# Tuning an antibody Fv against an MmcQ/YjbR family protein

The target is an MmcQ/YjbR family DNA-binding protein from *Paenibacillus ginsengarvi*.

Target sequence: MNSETVGLLQPFKEVKGLAITINDVRQIALSLPKTDEVEHWDKPSFRVNGKIYAVVQKDGVSVTVKTTREEREALTTFEPEIYSVPTNFQRLHYMIVNTERIRKDDFRSVLVRAWRLVASKHIVKTYDEQRSK

Starting Fv, with heavy (HC) and light (LC) chains each numbered sequentially: VH: EVQLVESGGGLVQPGRSLRLSCAASGFTISKYAFHWVRQAPGKGLEWVSGILVPIGLTDYADSVKGRFTISRDNAKNSLYLQMNSLRAEDTALYYCAKRRPKKPEGPEDGDYWGQGTLVTVSS VL: DIQMTQSPSSLSASVGDRVTITCRASQSVYYGLNWFQHKPGKAPKLLIYGAGNLESGVPSRFSGSGSGTDFTLTISSLQPEDFATYYCQQYRSSQVTTFGQGTKLEIK

Folding the sequences together gives this model.
């Protein structure tokens, strides 16, 4: 009996659809240098020196992240089911990430880019040097 | 007319390096996503690397991760693939492809491919 | 990474036949699925984008359907110029994509 005969039941053929939880967001964000978690009107927020780069929304699956106008235009164009900009964000540098539709590795990258926008250049340089070895 | 022209292919020995170029014309690369895709002799299409140019977001197939680097130069309207530590299995025709966005806004937002550049890795 | 499996790997059909090719993703790609036609000596040509949308200039005999993990390309009445290898491609994210292994379509 080989895996092809029962391939529809094999674990690795299944979607690894573990939803990104609030705890996953915390683990990723708090792994980034100088990140603090601060409650913002009953919502978890993640900051560097008081500057917000991520807020978990009340629905538990939407995360507001710091971004650039160029980044959010690109991401909403190419991945509209993941990234969105509410009408009240038009003059702001934030976007909404749908954590039900994004891979965990991609979400980690989004949070790192958001953190880079608020972290000091020194903190970012130290982080990059440690990863490049 | 949107055009992509790959260059830099050739015959190289295993362990050596090669840099592929993809020159874009008829549009500016700054708003788009691109891929390098290869086809080994007698094989199917294999994605190699991709870049979302506006933010410099890159990724790689596992088979090339750590050896290949995709990059762009907006001033030269070009994309590059730096290929280090080449192996015989990297032998392929390499295409540069402009990805169609999921929410296109005009005819320049189409899917376009170059003709490819041949890389042969052989002793 | 998302794996794409095409079925069948090859098939033979006659002009006028209805041809169906399937593609299965190892995890949901929602509607982020393209179909390409690839002929020897030519660049791949986009036929279907977003699972079911016909690219401009592509004959209406081509259609795509599906969402999530299971997708189908249909050629309603096969023509002589349709002999090619067909690939599905997932593009769930803007910089990461995967092709199926291909389906070679030959004339009988």
């Amino acid at each position: 009996m080989n895996s092809e005969t029962v391939g529809l039941l094999q674990p690795f053929k299944e979607v690894k659809g573990l939803a990104i939880t609030i705890n996953d967001v915390r683990q990723i964000a708090l792994s980034l240098p100088k990140t603090d978690e601060v409650e913002h009107w009953d919502k978890p927020s993640f900051r560097v020196n008081g500057k917000i780069y991520a807020v978990v929304q009340k629905d538990g699956v939407s995360v507001t992240v710091k971004t650039t106008r160029e980044e959010r235009e690109a991401l909403t164009t190419f991945e509209p089911e993941i990234y969105s900009v509410p009408t009240n964000f038009q003059r702001l540098h934030y976007m909404i990430v749908n954590t039900e539709r994004i891979r965990k590795d991609d979400f980690r990258s989004v949070l790192v880019r958001a953190w880079r926008l608020v972290a000091s250049k020194h903190i970012v340089k130290t982080y990059d040097e440690q990863r490049s070895k | 007319e949107v055009q992509l022209v790959e260059s830099g292919g050739g015959l190289v020995q295993p362990g050596r390096s090669l840099r592929l170029s993809c020159a874009a014309s008829g549009f500016t690369i700054s708003k788009y996503a691109f891929h390098w895709v290869r086809q080994a002799p007698g094989k199917g299409l294999e994605w190699v690397s991709g870049i979302l140019v506006p933010i410099g977001l890159t990724d790689y197939a596992d088979s090339v991760k750590g050896r290949f680097t995709i990059s762009r130069d907006n001033a030269k309207n070009s994309l590059y693939l730096q290929m280090n530590s080449l192996r015989a299995e990297d032998t392929a025709l390499y295409y540069c492809a402009k990805r169609r966005p999921k929410k296109p806004e005009g005819p320049e937002d189409g899917d376009y491919w170059g003709q490819g550049t041949l890389v042969t890795v052989s002793s | 990474d998302i794996q794409m499996t095409q079925s069948p790997s090859s098939l033979s059909a006659s002009v006028g036949d209805r041809v169906t090719i399937t593609c299965r993703a190892s995890q949901s790609v929602y509607y982020g699925l393209n179909w390409f036609q690839h002929k020897p000596g030519k660049a791949p040509k986009l036929l279907i984008y977003g699972a079911g949308n016909l690219e401009s200039g592509v004959p209406s005999r081509f259609s795509g359907s599906g969402s999530g993990t299971d997708f189908t390309l249909t050629i309603s009445s096969l023509q002589p110029e349709d002999f090619a290898t067909y690939y599905c491609q997932q593009y769930r994210s803007s910089q990461v994509t995967t092709f199926g292994q291909g389906t070679k379509l030959e004339i009988k």

All structures and binding outcomes here are computed predictions, not measurements.

## CDR-L1, CDR-L3 and CDR-H2

The first trial pairs LC Y30F in CDR-L1 with LC R92L in CDR-L3. Tyr30 rests against target Arg101, and Arg92 hydrogen-bonds to that residue's backbone. The pair yields a binder predicted to grip more firmly than its parent, the best design so far, and becomes the new parent.

Phe30 keeps Arg101 and adds target Val15, Leu92 only grazes the target, and LC Gln95 gains a hydrogen bond to target Asp106. A greasier ring may suit Val15, and removing a positive charge near target Arg101 and Arg103 may ease repulsion, but neither swap can be credited separately.

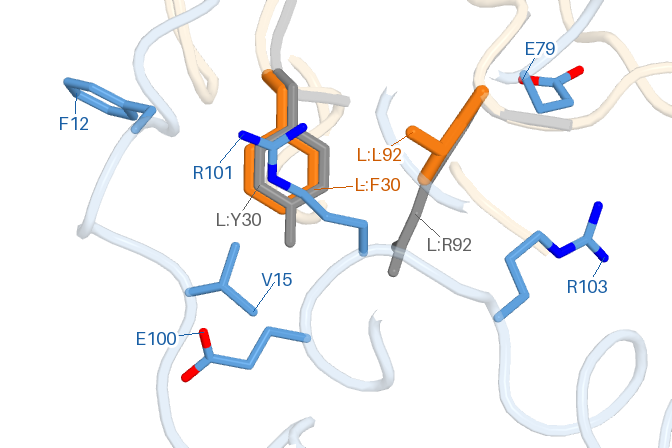
LC Y30F and R92L near target Val15, Arg101 and Arg103, with the old binder laid onto the new pose, old side chains gray, new ones orange and target residues blue. The close-ups each come from a single predicted structure, whose polar contacts are dashed; only those that persist from model to model count as bonds in the text.

HC T58I changes a CDR-H2 threonine with no steady target contact. With this swap, the modelled hold tightens, and it is carried forward. Ile58 makes no steady contact either. Elsewhere, HC Pro101 gains target Thr77 and LC Phe30 gains target Glu100, while HC Leu52 loses target Leu75. The effect may be indirect, through how the loop sits.

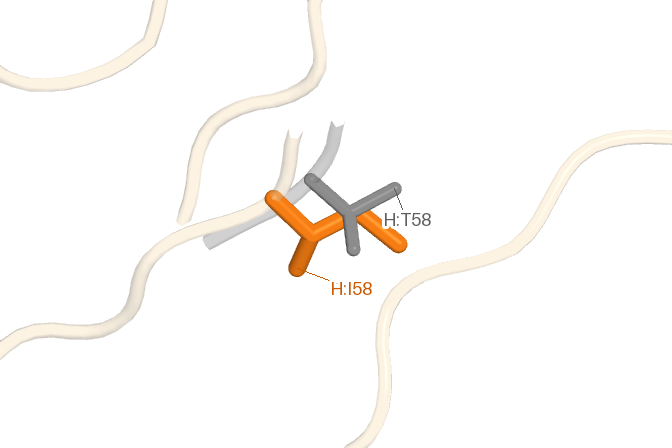
HC T58I, with no target residue close enough to draw.

Consider LC S94E, where the CDR-L3 serine lies against target Glu79 and hydrogen-bonds to it through the backbone. Predicted affinity is sharply lowered, so the parent stays. Glu94 touches target Leu75 and Glu79 and hydrogen-bonds to target Tyr83, but it also sits close to target Asp106. Crowding a carboxylate among acids probably costs more than the new contacts return.

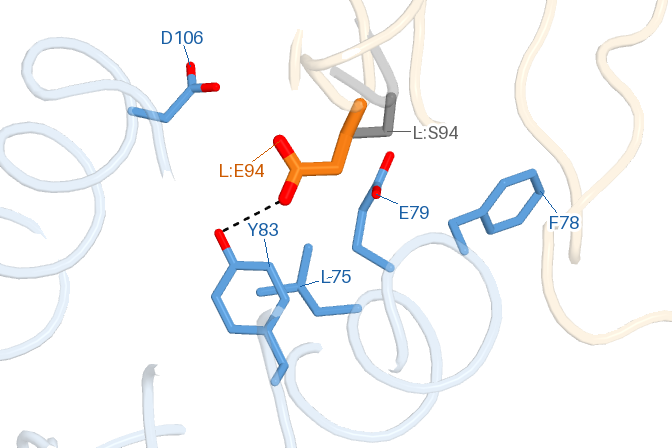
LC S94E with target Leu75, Phe78, Glu79, Tyr83 and Asp106.

LC F30H replaces the ring lying against target Glu100 and Arg101. Introducing it decreases computed affinity, and the parent keeps Phe30. His30 still touches Arg101 and hydrogen-bonds to the Glu100 backbone. A smaller, more polar ring likely covers this patch less well, and the hydrogen bond does not compensate.

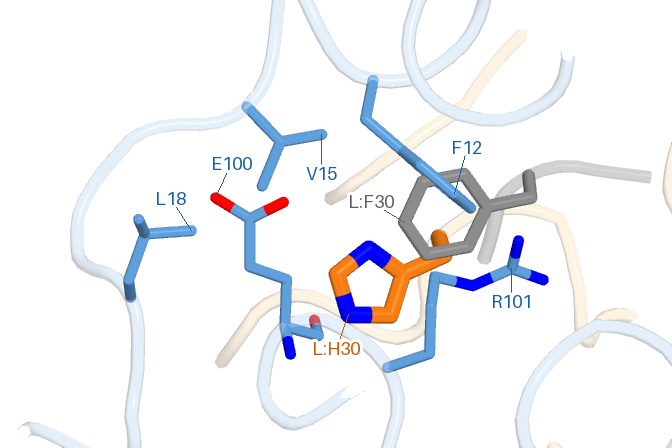
LC F30H with target Val15, Glu100 and Arg101.

HC P54D alters the CDR-H2 proline that sits on target Ala74. The predicted result is a large loss, and the swap is dropped. The complex no longer settles into a reliable pose, so there are no new contacts to interpret. Plausibly the loop needs proline's rigidity, or aspartate is unwelcome on a helix bearing target Glu70 and Glu71.

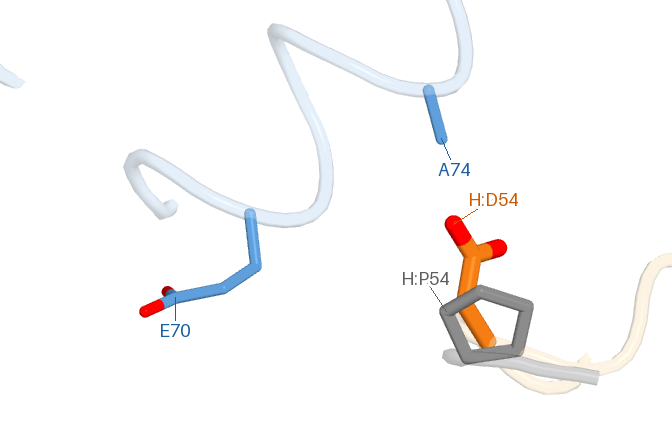
HC P54D with target Glu70 and Ala74.

LC S28N changes a CDR-L1 serine that touches target Val15. It yields a binder expected to grip about as firmly as the parent, and is not kept. Asn28 only brushes target Leu18, which suggests that the Val15 contact here contributes little.

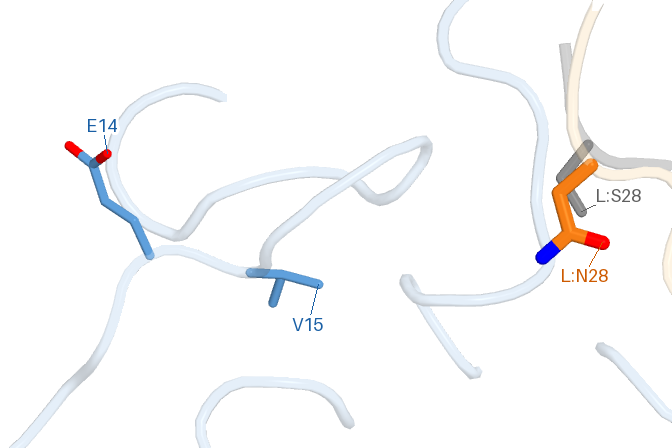
LC S28N with target Glu14 and Val15.

Next is LC S93R, at a CDR-L3 serine that hydrogen-bonds to target Asp106. The modelled hold loosens, and Ser93 stays. Arg93 forms a salt bridge with Asp106 but presses against the like-charged target Arg103. The pose shifts, breaking the salt bridges from HC Asp59 to target Arg103 and from HC Arg99 to target Glu79. The new ion pair seems too little to offset that disruption.

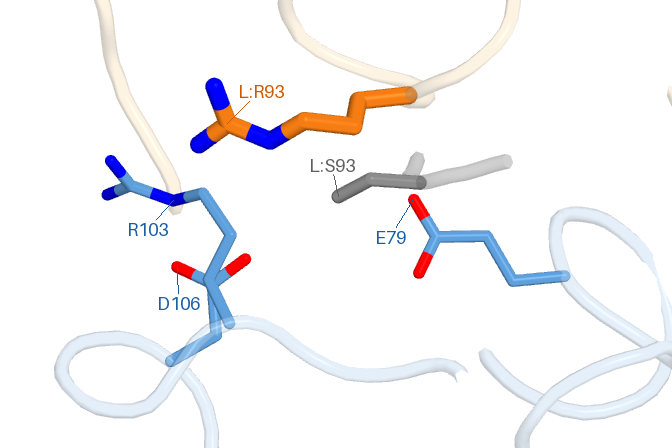
LC S93R with target Glu79, Arg103 and Asp106.

## CDR-H3 and the light-chain loops

Consider HC R99Y in CDR-H3, where arginine lies against target Phe78 and forms a salt bridge with target Glu79. Computed affinity falls far below the parent's, and the swap is discarded. Tyr99 makes only glancing contact with Phe78. Arginine offers both a long stem for packing and a charged tip, and the stiff, neutral ring apparently replaces neither.

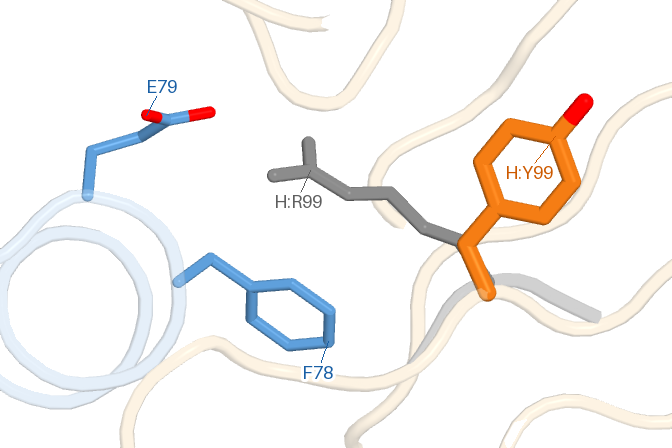
HC R99Y with target Phe78 and Glu79.

LC S94I returns to the serine that touches target Glu79 and bonds to it through the backbone. Introducing this swap greatly increases predicted affinity, giving a new parent.

Ile94 packs against both target Phe78 and Glu79, and LC Leu92 settles against target Arg103. The backbone bond goes, as do a backbone bond from HC Lys102 to target Thr77 and the salt bridge from HC Asp59 to target Arg103, though Asp59 also escapes the like charge of target Asp106. Isoleucine probably helps bury Phe78 without the repulsion that glutamate brings to this position.

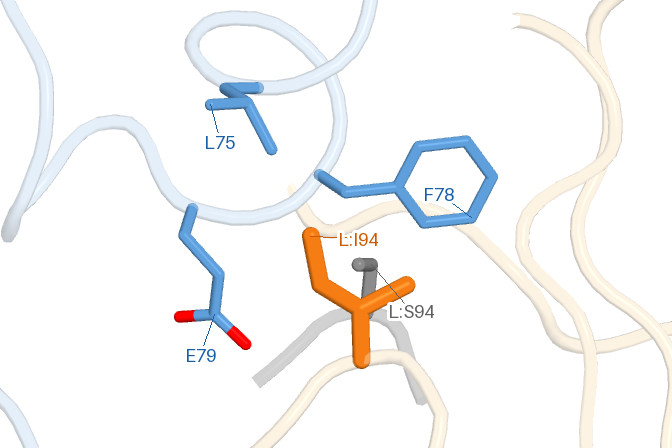
LC S94I with target Leu75, Phe78 and Glu79.

LC V29I enlarges a CDR-L1 valine that has no steady target contact. The prediction is essentially no change, and the parent stands. Ile29 also makes no steady contact, so its extra carbon seems to be simply tolerated.

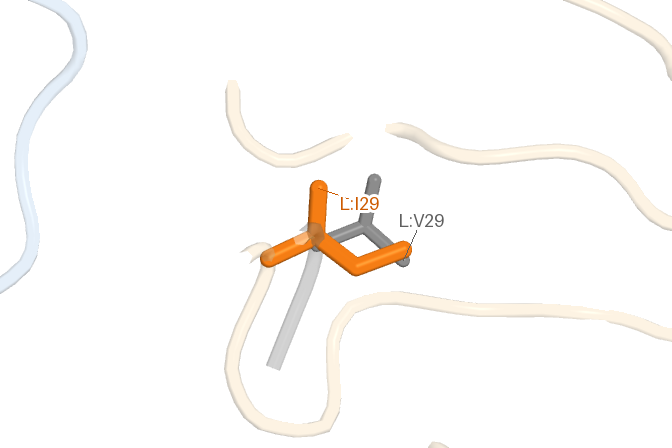
LC V29I, with no target residue near enough to show.

The next trial combines HC R99M and LC I94N. Both old residues pack against target Phe78. Arg99 also bonds to its backbone and pairs with target Glu79, which Ile94 touches too. The combination yields a binder predicted to grip far less firmly, and neither swap is kept. No trustworthy pose emerges. Methionine lacks the charge and asparagine lacks the greasy surface, so either or both could be responsible.

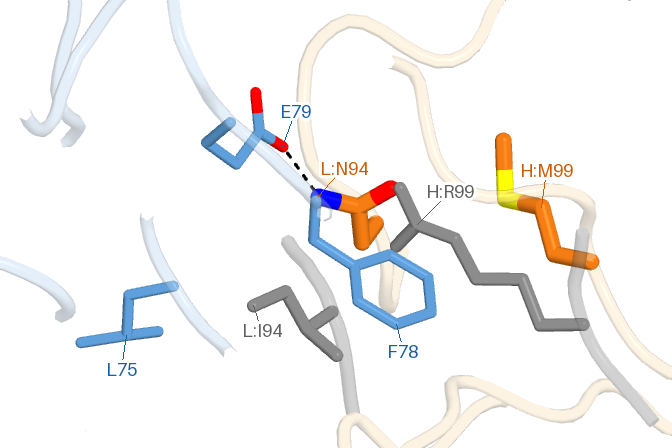
HC R99M and LC I94N with target Leu75, Phe78 and Glu79.

## The margins of the interface

HC P104G in CDR-H3 comes together with LC V29I and LC G32N in CDR-L1. None of the old residues touches the target steadily. With these swaps, the modelled hold tightens, and all three pass into the new parent.

The new residues make no steady contacts either, but HC Lys102 regains its backbone hydrogen bond with target Thr77. Glycine might let CDR-H3 relax toward the target. V29I alone makes little difference in the earlier trial, but the other two swaps are never separated, so the cause remains open.

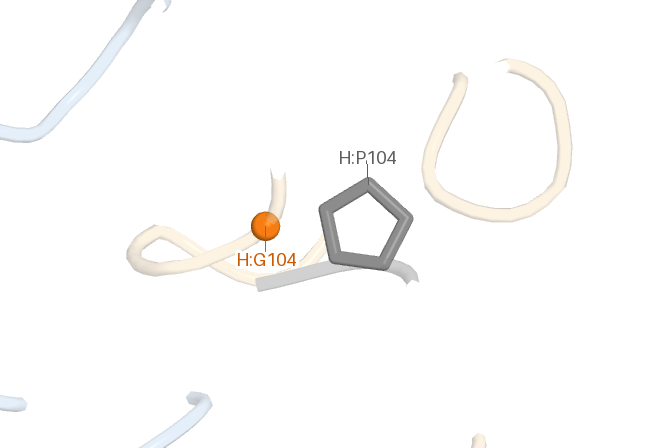
HC P104G, with no target residue within drawing range.

Consider LC S28A, at a serine that now only skims target Val15. Predicted affinity is neither clearly raised nor lowered, and Ser28 remains. Ala28 packs against Val15 while LC Phe30 loses target Phe12, perhaps an even trade. As with asparagine, this position seems to matter little.

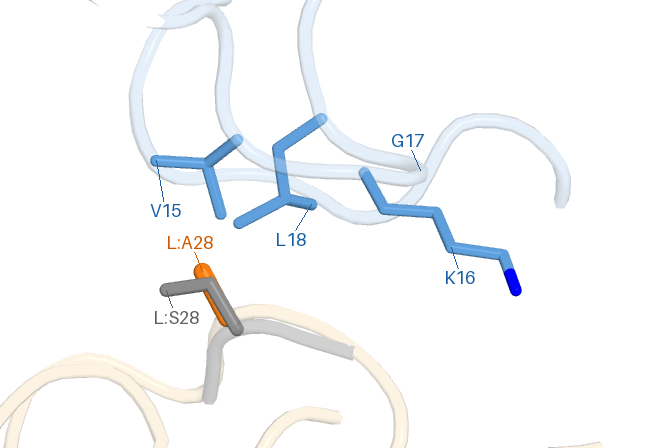
LC S28A with target Val15 and Leu18.

HC I55M, HC E105G and LC S93H arrive together. Ile55 in CDR-H2 rests on target Glu71, Glu105 in CDR-H3 has no steady contact, and Ser93 hydrogen-bonds to target Arg103 and Asp106. Introducing them leaves computed affinity about unchanged, so the parent is retained.

The pose shifts, with Met55 reaching target Leu75, Val110 and Arg113, and His93 lying against target Ile102 and Arg103. Gly105 makes no steady contact. HC Tyr32 picks up target Phe78, but the Ser93 hydrogen bonds and the salt bridge from HC Arg99 to target Glu79 disappear. New packing may roughly balance lost polar contacts.

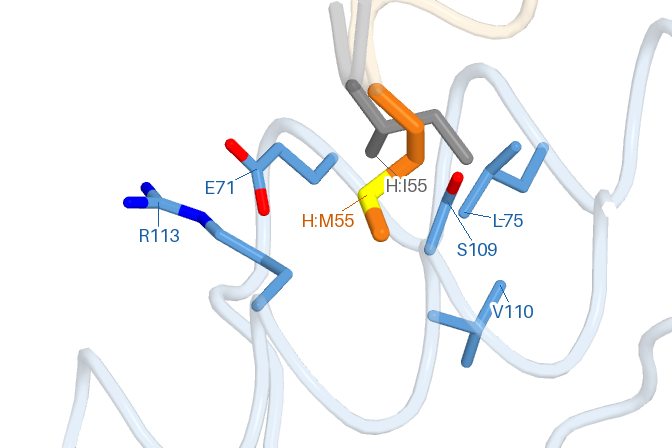
HC I55M near target Glu71, Leu75, Val110 and Arg113, with the old binder laid onto the new pose.

## What the target wants

The best design carries HC T58I and P104G with LC V29I, Y30F, G32N, R92L and S94I. It is predicted to bind far better than the starting Fv, with a confidently modelled interface.

Final sequence: VH: EVQLVESGGGLVQPGRSLRLSCAASGFTISKYAFHWVRQAPGKGLEWVSGILVPIGLIDYADSVKGRFTISRDNAKNSLYLQMNSLRAEDTALYYCAKRRPKKGEGPEDGDYWGQGTLVTVSS VL: DIQMTQSPSSLSASVGDRVTITCRASQSIFYNLNWFQHKPGKAPKLLIYGAGNLESGVPSRFSGSGSGTDFTLTISSLQPEDFATYYCQQYLSIQVTTFGQGTKLEIK

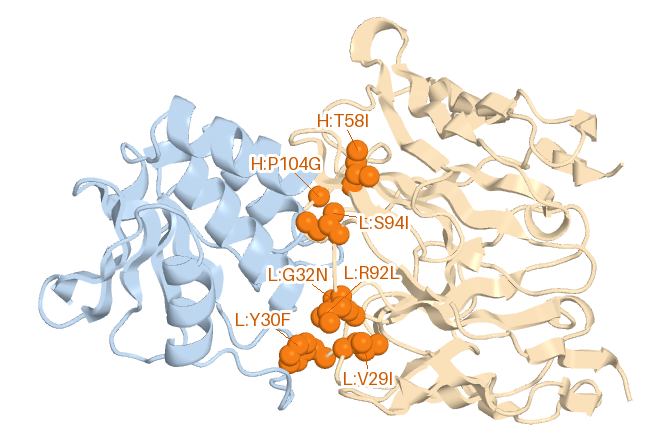
The whole final complex, with the target pale blue, the binder pale orange and side chains that differ from the start as orange spheres.

The predictions favor an interface centered on target Phe78 and Glu79. Phe78 is surrounded by nonpolar side chains: HC Ala33, Leu52 and Pro101, and LC Ile94. The acids beside it suit long, positive residues, with HC Arg99 pairing with target Glu79 and HC Lys102 with both Glu79 and Glu81. The backbones of HC Lys102 and Lys103 bond to target Thr77.

Around this core, the predictions favor proline at HC 54 over target Ala74, and a nonpolar ring at LC 30 against target Phe12, Val15 and Arg101. Small, polar LC Ser93 fits between target Arg103 and Asp106, supported by LC Leu92 and Gln95. LC 28 tolerates the small changes tried, while positions without direct contact can still matter.

The models argue against acids at LC 94 or HC 54, arginine at LC 93, histidine at LC 30 and tyrosine in place of HC Arg99. Here, a new hydrogen bond or salt bridge is not enough when it comes with a like charge nearby or poorer packing.